# Side-chain substitutions in a minibinder against a Pedobacter response regulator

A leucine on one of the target's helices lay against three binder side chains at once, with an acidic residue on one side of it and basic residues on the other. It belonged to a response regulator from Pedobacter, possibly represented here by a single domain, and the binder was a helical miniprotein of 91 residues. All structures and binding effects described here were computed, not measured.

Target sequence: MFFYVNNHPKKLNEEHIKILIADDTELMRLVMRSFFKKLLLNPQISETENLNDTHQKLSEEKFDLLLLDINMPNGDSNPNTVIEIKKKYPELQIVMFTGNDKSTLEAEYAAAGAVGFIQKDENMNVYAKEIVAKLFG

Starting binder sequence: SIVARMVKQTAEEAEQLLKEIFEQIAEIQGKKIPIDPDLVKIAEMLAEAVKEQKAKPPSKEVLKTLIFLKGVIEFLFAFLQEIIEEHRRRQ

Structure prediction before any mutation:
């Protein structure tokens, strides 16, 4: 089966793509909000600062994208975190957000169900643009 | 040392761009151009982050952080410049 139903210019141009940013660093959340607001039409962006609040927020609303930091206080994400979230929310696209070198982590998180990585470095805007194009373009 | 010189130069470049960013913000506010308050907050947090790194002894870690901060500063400068240019085009 090789037909996908359509090209998706509507996804990139759809208002209110719902994004959850799970990261404990205010600067990182604000920067990523500004990137998504620039790249998408009126996205709805929610934020959490730890895994417990992330799980709660996911249970309260349906999201299109979770941007998930690996290193957070009181509990880091790991590949099992991604597996468990994908079990509960199979339609949710999960992108990892990391200060760590993604070359050592990418395979594990991809196997767990993550669809992309944004490394916290000077090229974050390029990574964000590529991910949005991949997922919603 | 080479690292110390790179830290100094990177910090000076970041600070010069931040000066220009705050001039952009002043222009936007003076012309009453609508601006997402997140962009002003980002500028303020970037300025504090550069100041914090400058207070540390030079190191490869400080340098890596300053290079990252300068990249975000460059993005913000370009973002604010487009806001100003779009306003000018609509006049």
């Amino acid at each position: 089966m090789f037909f996908y139903v359509n090209n998706h210019p509507k996804k990139l141009n759809e208002e209110h793509i719902k994004i959850l940013i799970a990261d404990d660093t205010e600067l990182m959340r604000l920067v990523m909000r500004s990137f998504f607001k620039k790249l998408l039409l009126n996205p709805q962006i929610s934020e959490t600062e730890n895994l417990n609040d992330t799980h709660q927020k996911l249970s309260e609303e349906k999201f299109d994208l979770l941007l998930l930091d690996i290193n957070m206080p009181n509990g880091d994400s790991n590949p099992n975190t991604v597996i468990e979230i994908k079990k509960k929310y199979p339609e949710l696209q999960i992108v990892m957000f990391t200060g760590n070198d993604k070359s050592t982590l990418e395979a594990e998180y991809a196997a767990a169900g993550a669809v992309g990585f944004i490394q916290k470095d000077e090229n974050m805007n390029v990574y964000a643009k590529e991910i949005v194009a991949k997922l919603f373009g | 040392s080479i690292v110390a010189r790179m830290v100094k130069q990177t910090a000076e470049e970041a600070e010069q761009l931040l000066k220009e960013i705050f001039e952009q913000i002043a222009e936007i506010q003076g012309k009453k151009i609508p601006i997402d308050p997140d962009l002003v907050k980002i500028a303020e947090m970037l300025a504090e982050a550069v100041k914090e790194q400058k207070a540390k002894p030079p190191s490869k870690e400080v340098l890596k952080t300053l290079i990252f901060l300068k990249g975000v500063i460059e993005f913000l400068f370009a973002f604010l410049q487009e806001i100003i240019e779009e306003h000018r085009r609509r006049q």

That leucine, Leu30, formed a nonpolar patch with the target's Leu27 and Val31, and the binder's second helix lay across it. The binder's third helix reached from the target loop around Asp121 to the target's Phe35 and Lys38. Each design was made from, and compared with, the reference: the best binder up to that point, initially the starting sequence.

## Asp38Val

The predicted effect of Asp38Val on binding was strongly unfavorable. Asp38, in the binder's second helix, had rested on the target's Leu30 and formed salt bridges with its Arg33 and Lys37. Valine touched target Leu30 and Ser34 but made neither bridge, and binder Met45 lost contact with target Glu26. The missing charge probably accounted for much of the cost, and aspartate was kept.

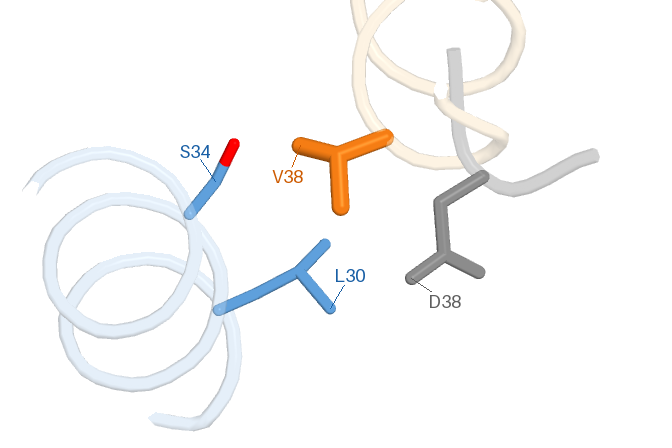
Asp38Val with the old binder laid onto the new pose, showing the old side chain in gray, the new one in orange, and target Leu30 and Ser34 in blue. Here and below, any dashes link polar atoms that lie close in one sampled model; some don't hold up in repeat predictions, and the text doesn't count them.

## Phe68Ile

The computed consequence of Phe68Ile was preserved binding. From the third helix, the phenylalanine had reached the target's Met28, Lys120, Asp121 and Met124. The smaller isoleucine retained only Lys120, while binder Lys64 gained a hydrogen bond to the backbone of target Gly99. Either that bond compensated or the ring's contacts had been worth little. The reference did not change.

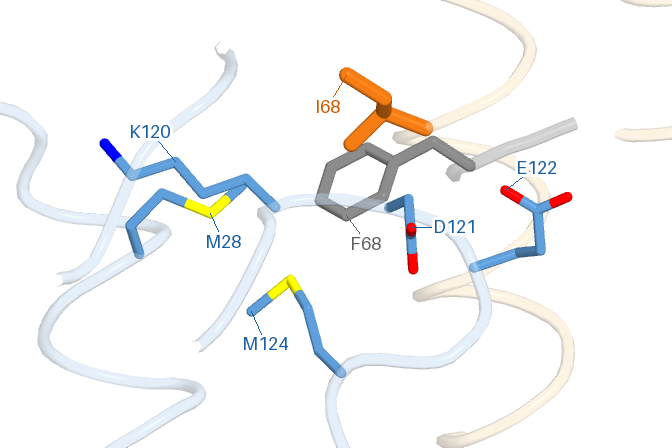
Phe68Ile among target Met28, Lys120, Asp121, Glu122 and Met124.

## Ile42Leu

Following Ile42Leu, the binder was predicted to hold the target far more tightly. Isoleucine, in the second helix, had touched target Leu30 and Val31. Leucine touched only Leu30, and binder Phe75 gained a contact with target Ser34.

These contacts hardly explained so large a gain. Leucine branches farther from the backbone than isoleucine and generally suits a helix better, so it may have let the helix sit more comfortably on the nonpolar patch. This design became the reference.

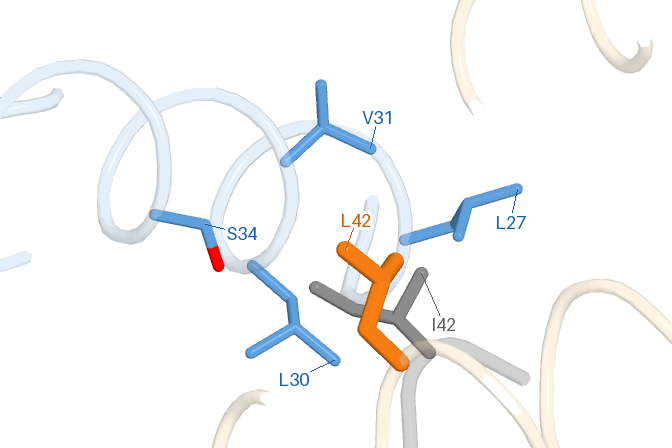
Ile42Leu facing target Leu27, Leu30, Val31 and Ser34.

## Phe68Trp

The modelled effect of Phe68Trp on binding was essentially null. The larger ring kept the target's Met28, Asp121 and Met124 and exchanged Lys120 for Leu27. There seemed to be room for more aromatic bulk but no reward for it, so the substitution was not carried forward.

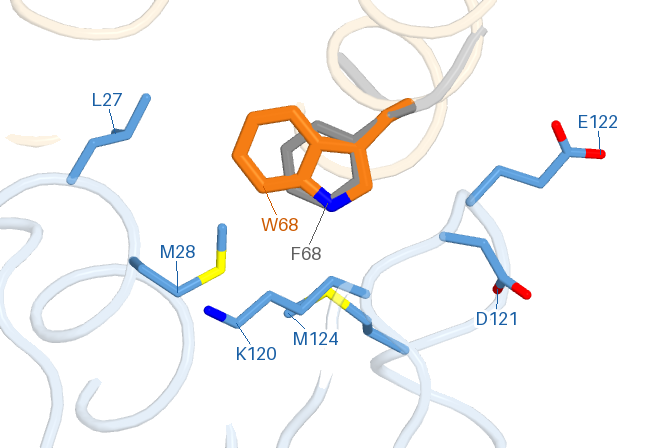
Phe68Trp with target Leu27, Met28, Lys120, Asp121, Glu122 and Met124.

## Phe75Met

The predicted consequence of Phe75Met was weakened binding. This third-helix ring had lain against target Ser34, Phe35, Lys38 and Asn125, of which methionine kept Phe35 and Asn125. Elsewhere, binder Leu46 met target Leu27, and binder Ile67 left target Glu122. A broad, flat ring probably covered this surface better than a thin, flexible chain could. Phe75 stayed.

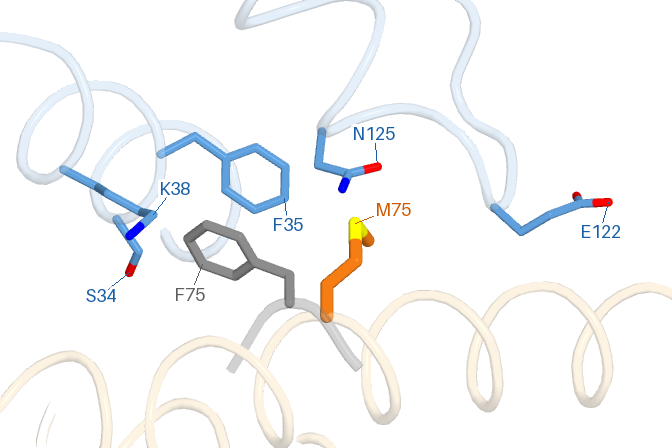
Phe75Met near target Ser34, Phe35, Lys38 and Asn125.

## Lys41Met

With Lys41Met, the binder was expected to bind about as tightly as the reference. Methionine preserved this second-helix position's contact with target Leu30 but gave up the salt bridge to Glu26. Exposed ion pairs compete with water, and this one may have contributed little on balance. The reference kept its lysine.

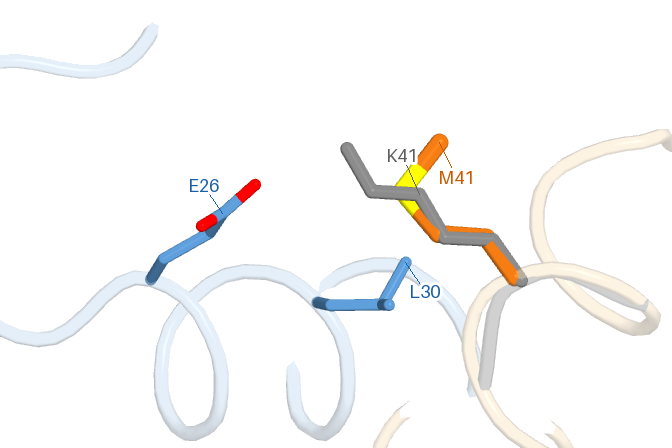
Lys41Met beside target Glu26 and Leu30.

## Leu42His

For Leu42His, the computed effect on binding was strongly unfavorable. Leucine had sat against target Leu30, whereas the histidine variant could not be placed reliably on the target, leaving no new contacts to interpret. A polar ring plausibly suited the nonpolar patch poorly, since burying its nitrogens without hydrogen-bond partners is costly. Leu42 was retained.

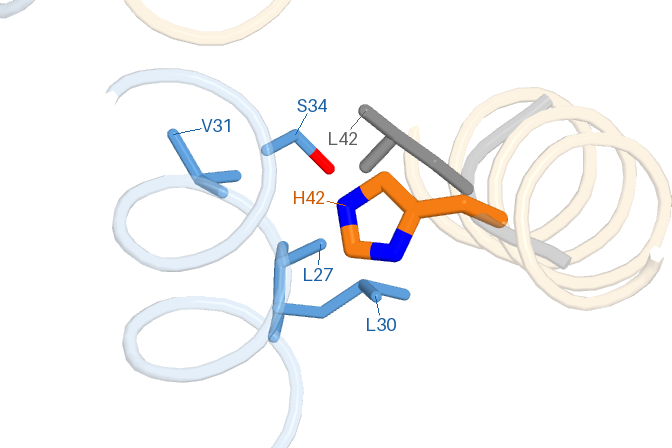
Leu42His laid onto the earlier design's pose, with target Leu27, Leu30, Val31 and Ser34.

## Asp38Thr

The modelled consequence of Asp38Thr was greatly weakened binding. Like valine, threonine touched target Leu30 and Ser34 and lost the bridges to Arg33 and Lys37.

The binder also shifted on the target. Its Asp36 traded a salt bridge with target Lys37 for one with Lys38 and a hydrogen bond to Ser34. Its Leu42 moved from target Leu30 to Val31, and its Met45 left target Glu26. A neutral hydroxyl apparently could not stand in for the carboxylate, and the design was set aside.

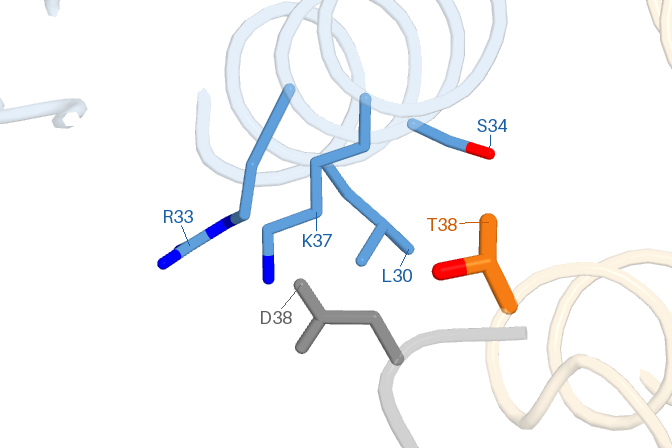
Asp38Thr with target Leu30, Arg33, Ser34 and Lys37.

## Asp38Leu

After Asp38Leu, the binder was predicted to bind less tightly. Leucine lay against target Leu30 and Arg33 but formed no salt bridge. The penalty was smaller than with valine or threonine, perhaps because those two branch next to the backbone and fit a helix less well. All three removed the negative charge, the likeliest common cause, and Asp38 remained.

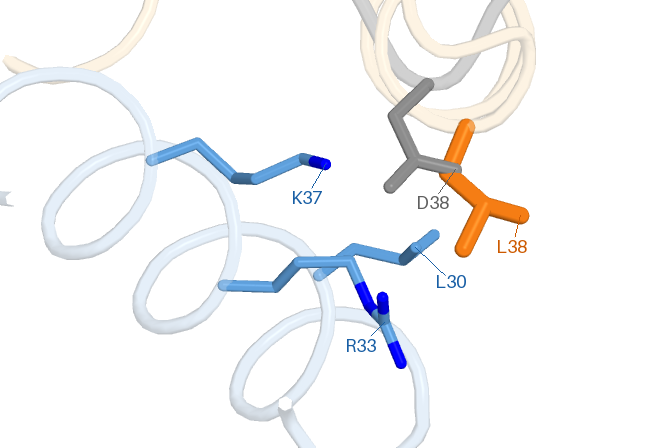
Asp38Leu beside target Leu30, Arg33 and Lys37.

## Gly71Arg

Gly71Arg had no appreciable effect on predicted binding. The third-helix glycine had only grazed target Glu122, while arginine leaned on that residue and hydrogen-bonded to its backbone. The cost of immobilizing a long side chain may have cancelled the benefit. Arginine was not adopted.

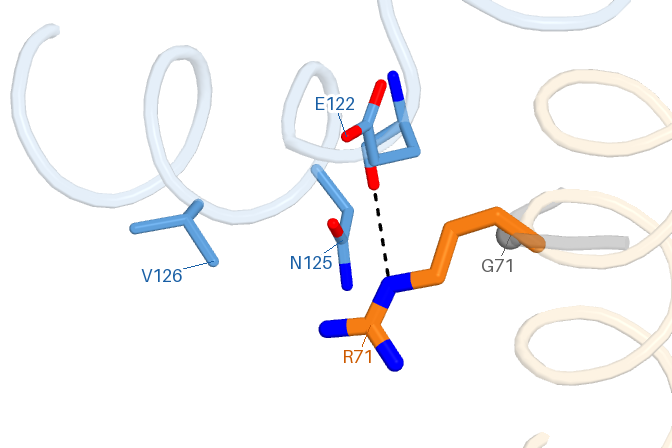
Gly71Arg near target Glu122, Asn125 and Val126.

## Phe68Met

The computed consequence of Phe68Met was strengthened binding. Methionine kept target Met28, Asp121 and Met124 and released Lys120. Binder Leu42 gained a contact with target Val31, while binder Phe75 lost its contact with target Ser34.

An unbranched, flexible chain may have fitted against the two target methionines better than either rigid ring or the shorter isoleucine, although the contacts alone did not establish this. The design, carrying both Leu42 and Met68, became the reference.

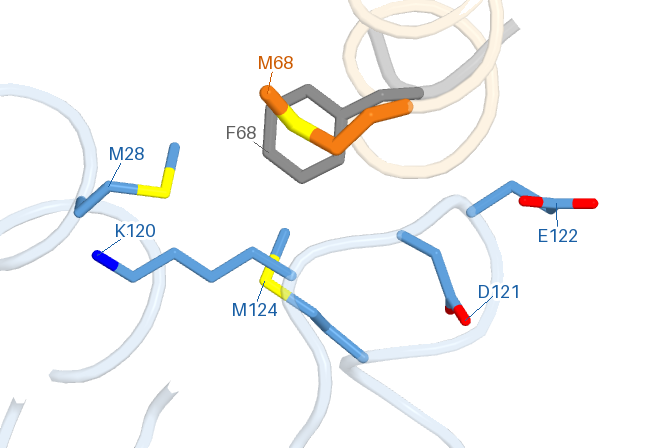
Phe68Met among target Met28, Lys120, Asp121, Glu122 and Met124.

## Val72Pro

Following Val72Pro, modelled binding was about as tight as in the reference. Proline kept valine's contact with target Val31 and added Met124. Binder Leu46 reached target Leu27, and binder Phe75 exchanged target Asn125 for Ser34. Proline usually strains a helix, so the added packing may have offset a cost to the third helix. Valine stayed.

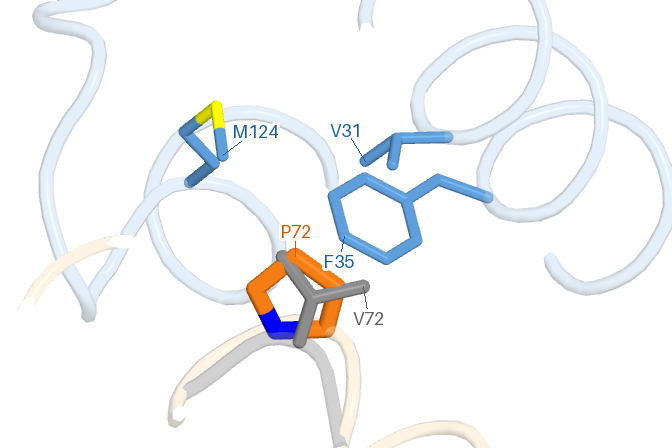
Val72Pro facing target Val31, Phe35 and Met124.

## Glu82Ala

The predicted effect of Glu82Ala on binding was negligible. In the reference, this third-helix glutamate formed a salt bridge with target Lys38, whereas alanine made no lasting contact with the target. The bridge appeared dispensable, but removing it brought no gain and the reference stood.

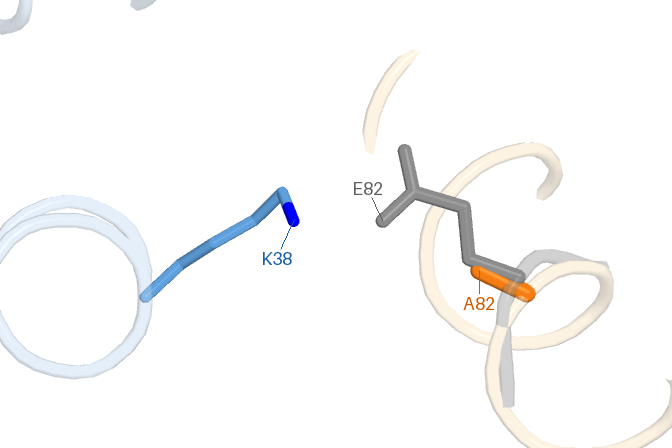
Glu82Ala with target Lys38.

## Ile67Asn

Ile67Asn resulted in preserved binding in the model. Isoleucine had rested against target Glu122 from the third helix, and asparagine scarcely reached it. A nonpolar contact with a charged loop residue had probably supplied little. The substitution was not kept.

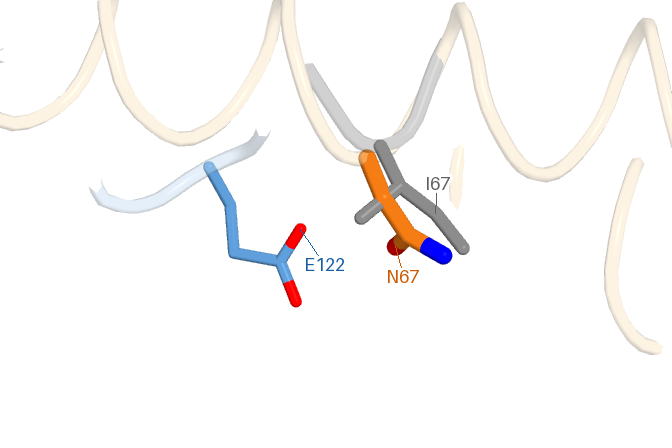
Ile67Asn beside target Glu122.

## Met6Glu

With Met6Glu, the binder was expected to hold the target about as tightly as before. Position 6 lay in the binder's first helix, where neither side chain made a persistent target contact, which probably explained why the added charge mattered so little. Methionine remained.

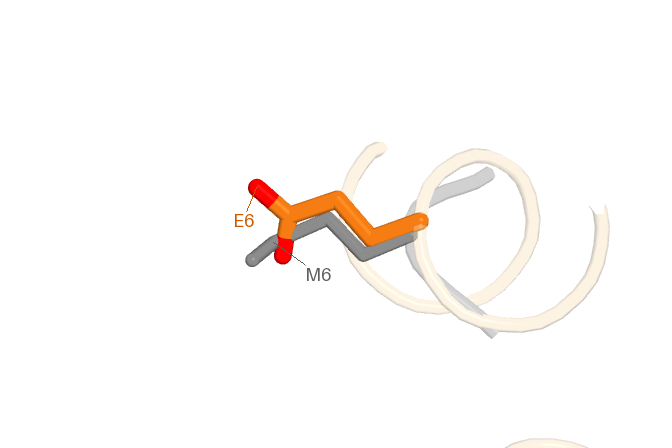
Met6Glu, with no target residue close enough to be drawn.

## Glu82Asp

The computed effect of Glu82Asp on binding was neutral. The shorter acid still formed the salt bridge with target Lys38, and binder Phe75 regained target Ser34. Together with the alanine result, this suggested that neither reach nor charge mattered much at this position. The reference was unchanged.

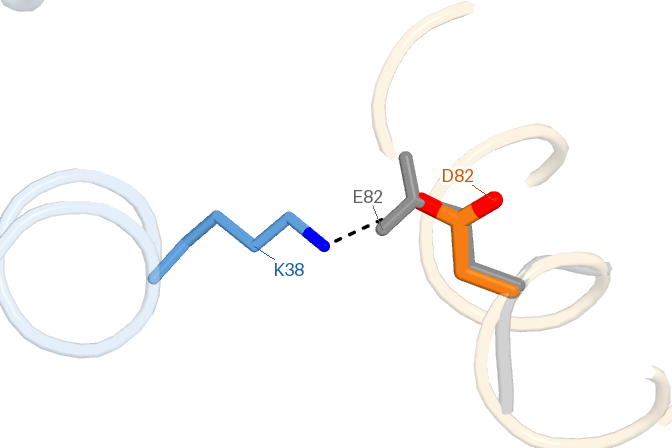
Glu82Asp near target Lys38, with the old binder laid onto the new pose.

## Phe79Gln

The predicted consequence of Phe79Gln was preserved binding. Glutamine lay against target Lys38 as the third-helix ring had, although binder Phe75 lost contact with target Asn125. Covering the lysine did not seem to require an aromatic residue here. Glutamine was not carried forward.

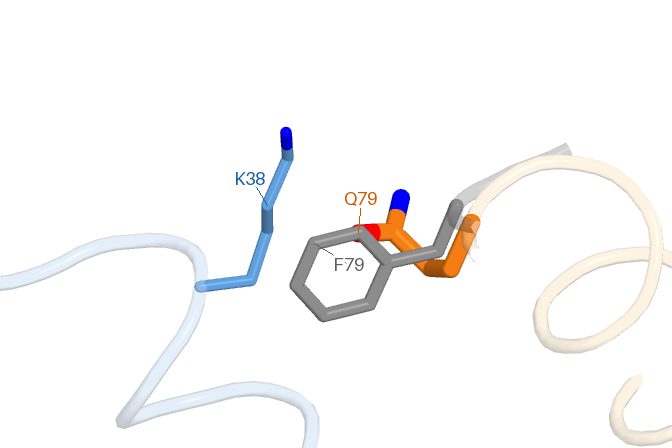
Phe79Gln beside target Lys38.

## Phe79Glu

Following Phe79Glu, the binder was predicted to bind about as tightly as the reference. Glutamate maintained the packing against target Lys38 and added a salt bridge to it, while binder Phe75 exchanged target Asn125 for Ser34. That lysine already had a partner in binder Glu82, so a second acid may have had little to add. Phe79 was retained.

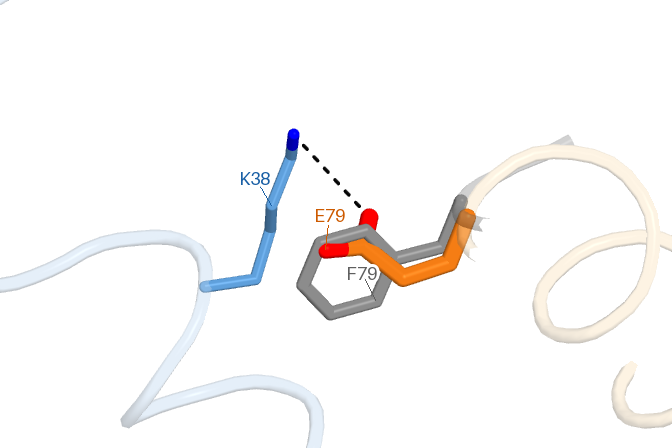
Phe79Glu beside target Lys38.

## The final design

The best design of the series carried Ile42Leu and Phe68Met. Its predicted binding was far better than that of the starting binder, and its interface was modelled with confidence.

Final binder sequence: SIVARMVKQTAEEAEQLLKEIFEQIAEIQGKKIPIDPDLVKLAEMLAEAVKEQKAKPPSKEVLKTLIMLKGVIEFLFAFLQEIIEEHRRRQ

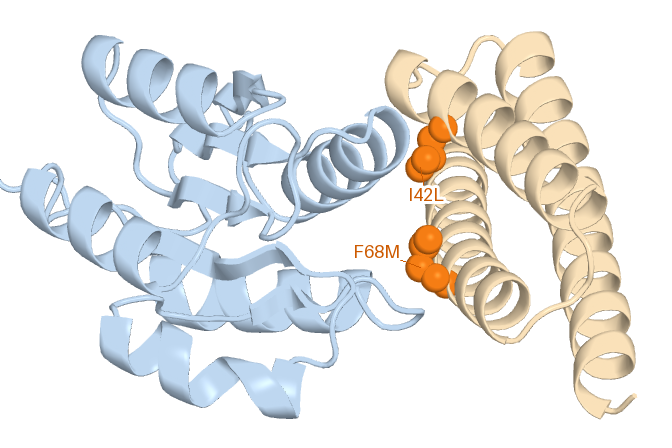
The whole final complex, with the target in pale blue, the binder in pale orange, and the side chains from Ile42Leu and Phe68Met as orange spheres.

## What this target wanted from a binder

On the binder's second helix, the predictions favored aspartate at position 38, paired with target Arg33 and Lys37, and leucine at position 42, over target Leu30 and Val31. On the third helix, they favored methionine at position 68, against target Met28 and Met124, and a phenylalanine ring at position 75, against target Phe35, Lys38 and Asn125.

Binder positions 6, 41, 67, 71, 72, 79 and 82 tolerated the substitutions tried, each taken singly. Salt bridges appeared unequal in value: losing those to target Arg33 and Lys37 always accompanied weaker predicted binding, whereas losing one to Glu26, or losing or adding one to Lys38, made little difference.

The predictions argued against uncharged residues at binder position 38, especially those branched next to the backbone, against a polar ring at 42, and against replacing the ring at 75 with a slender chain. At the nonpolar sites, they appeared to favor a well-matched side-chain shape over extra bulk or a longer list of contacts.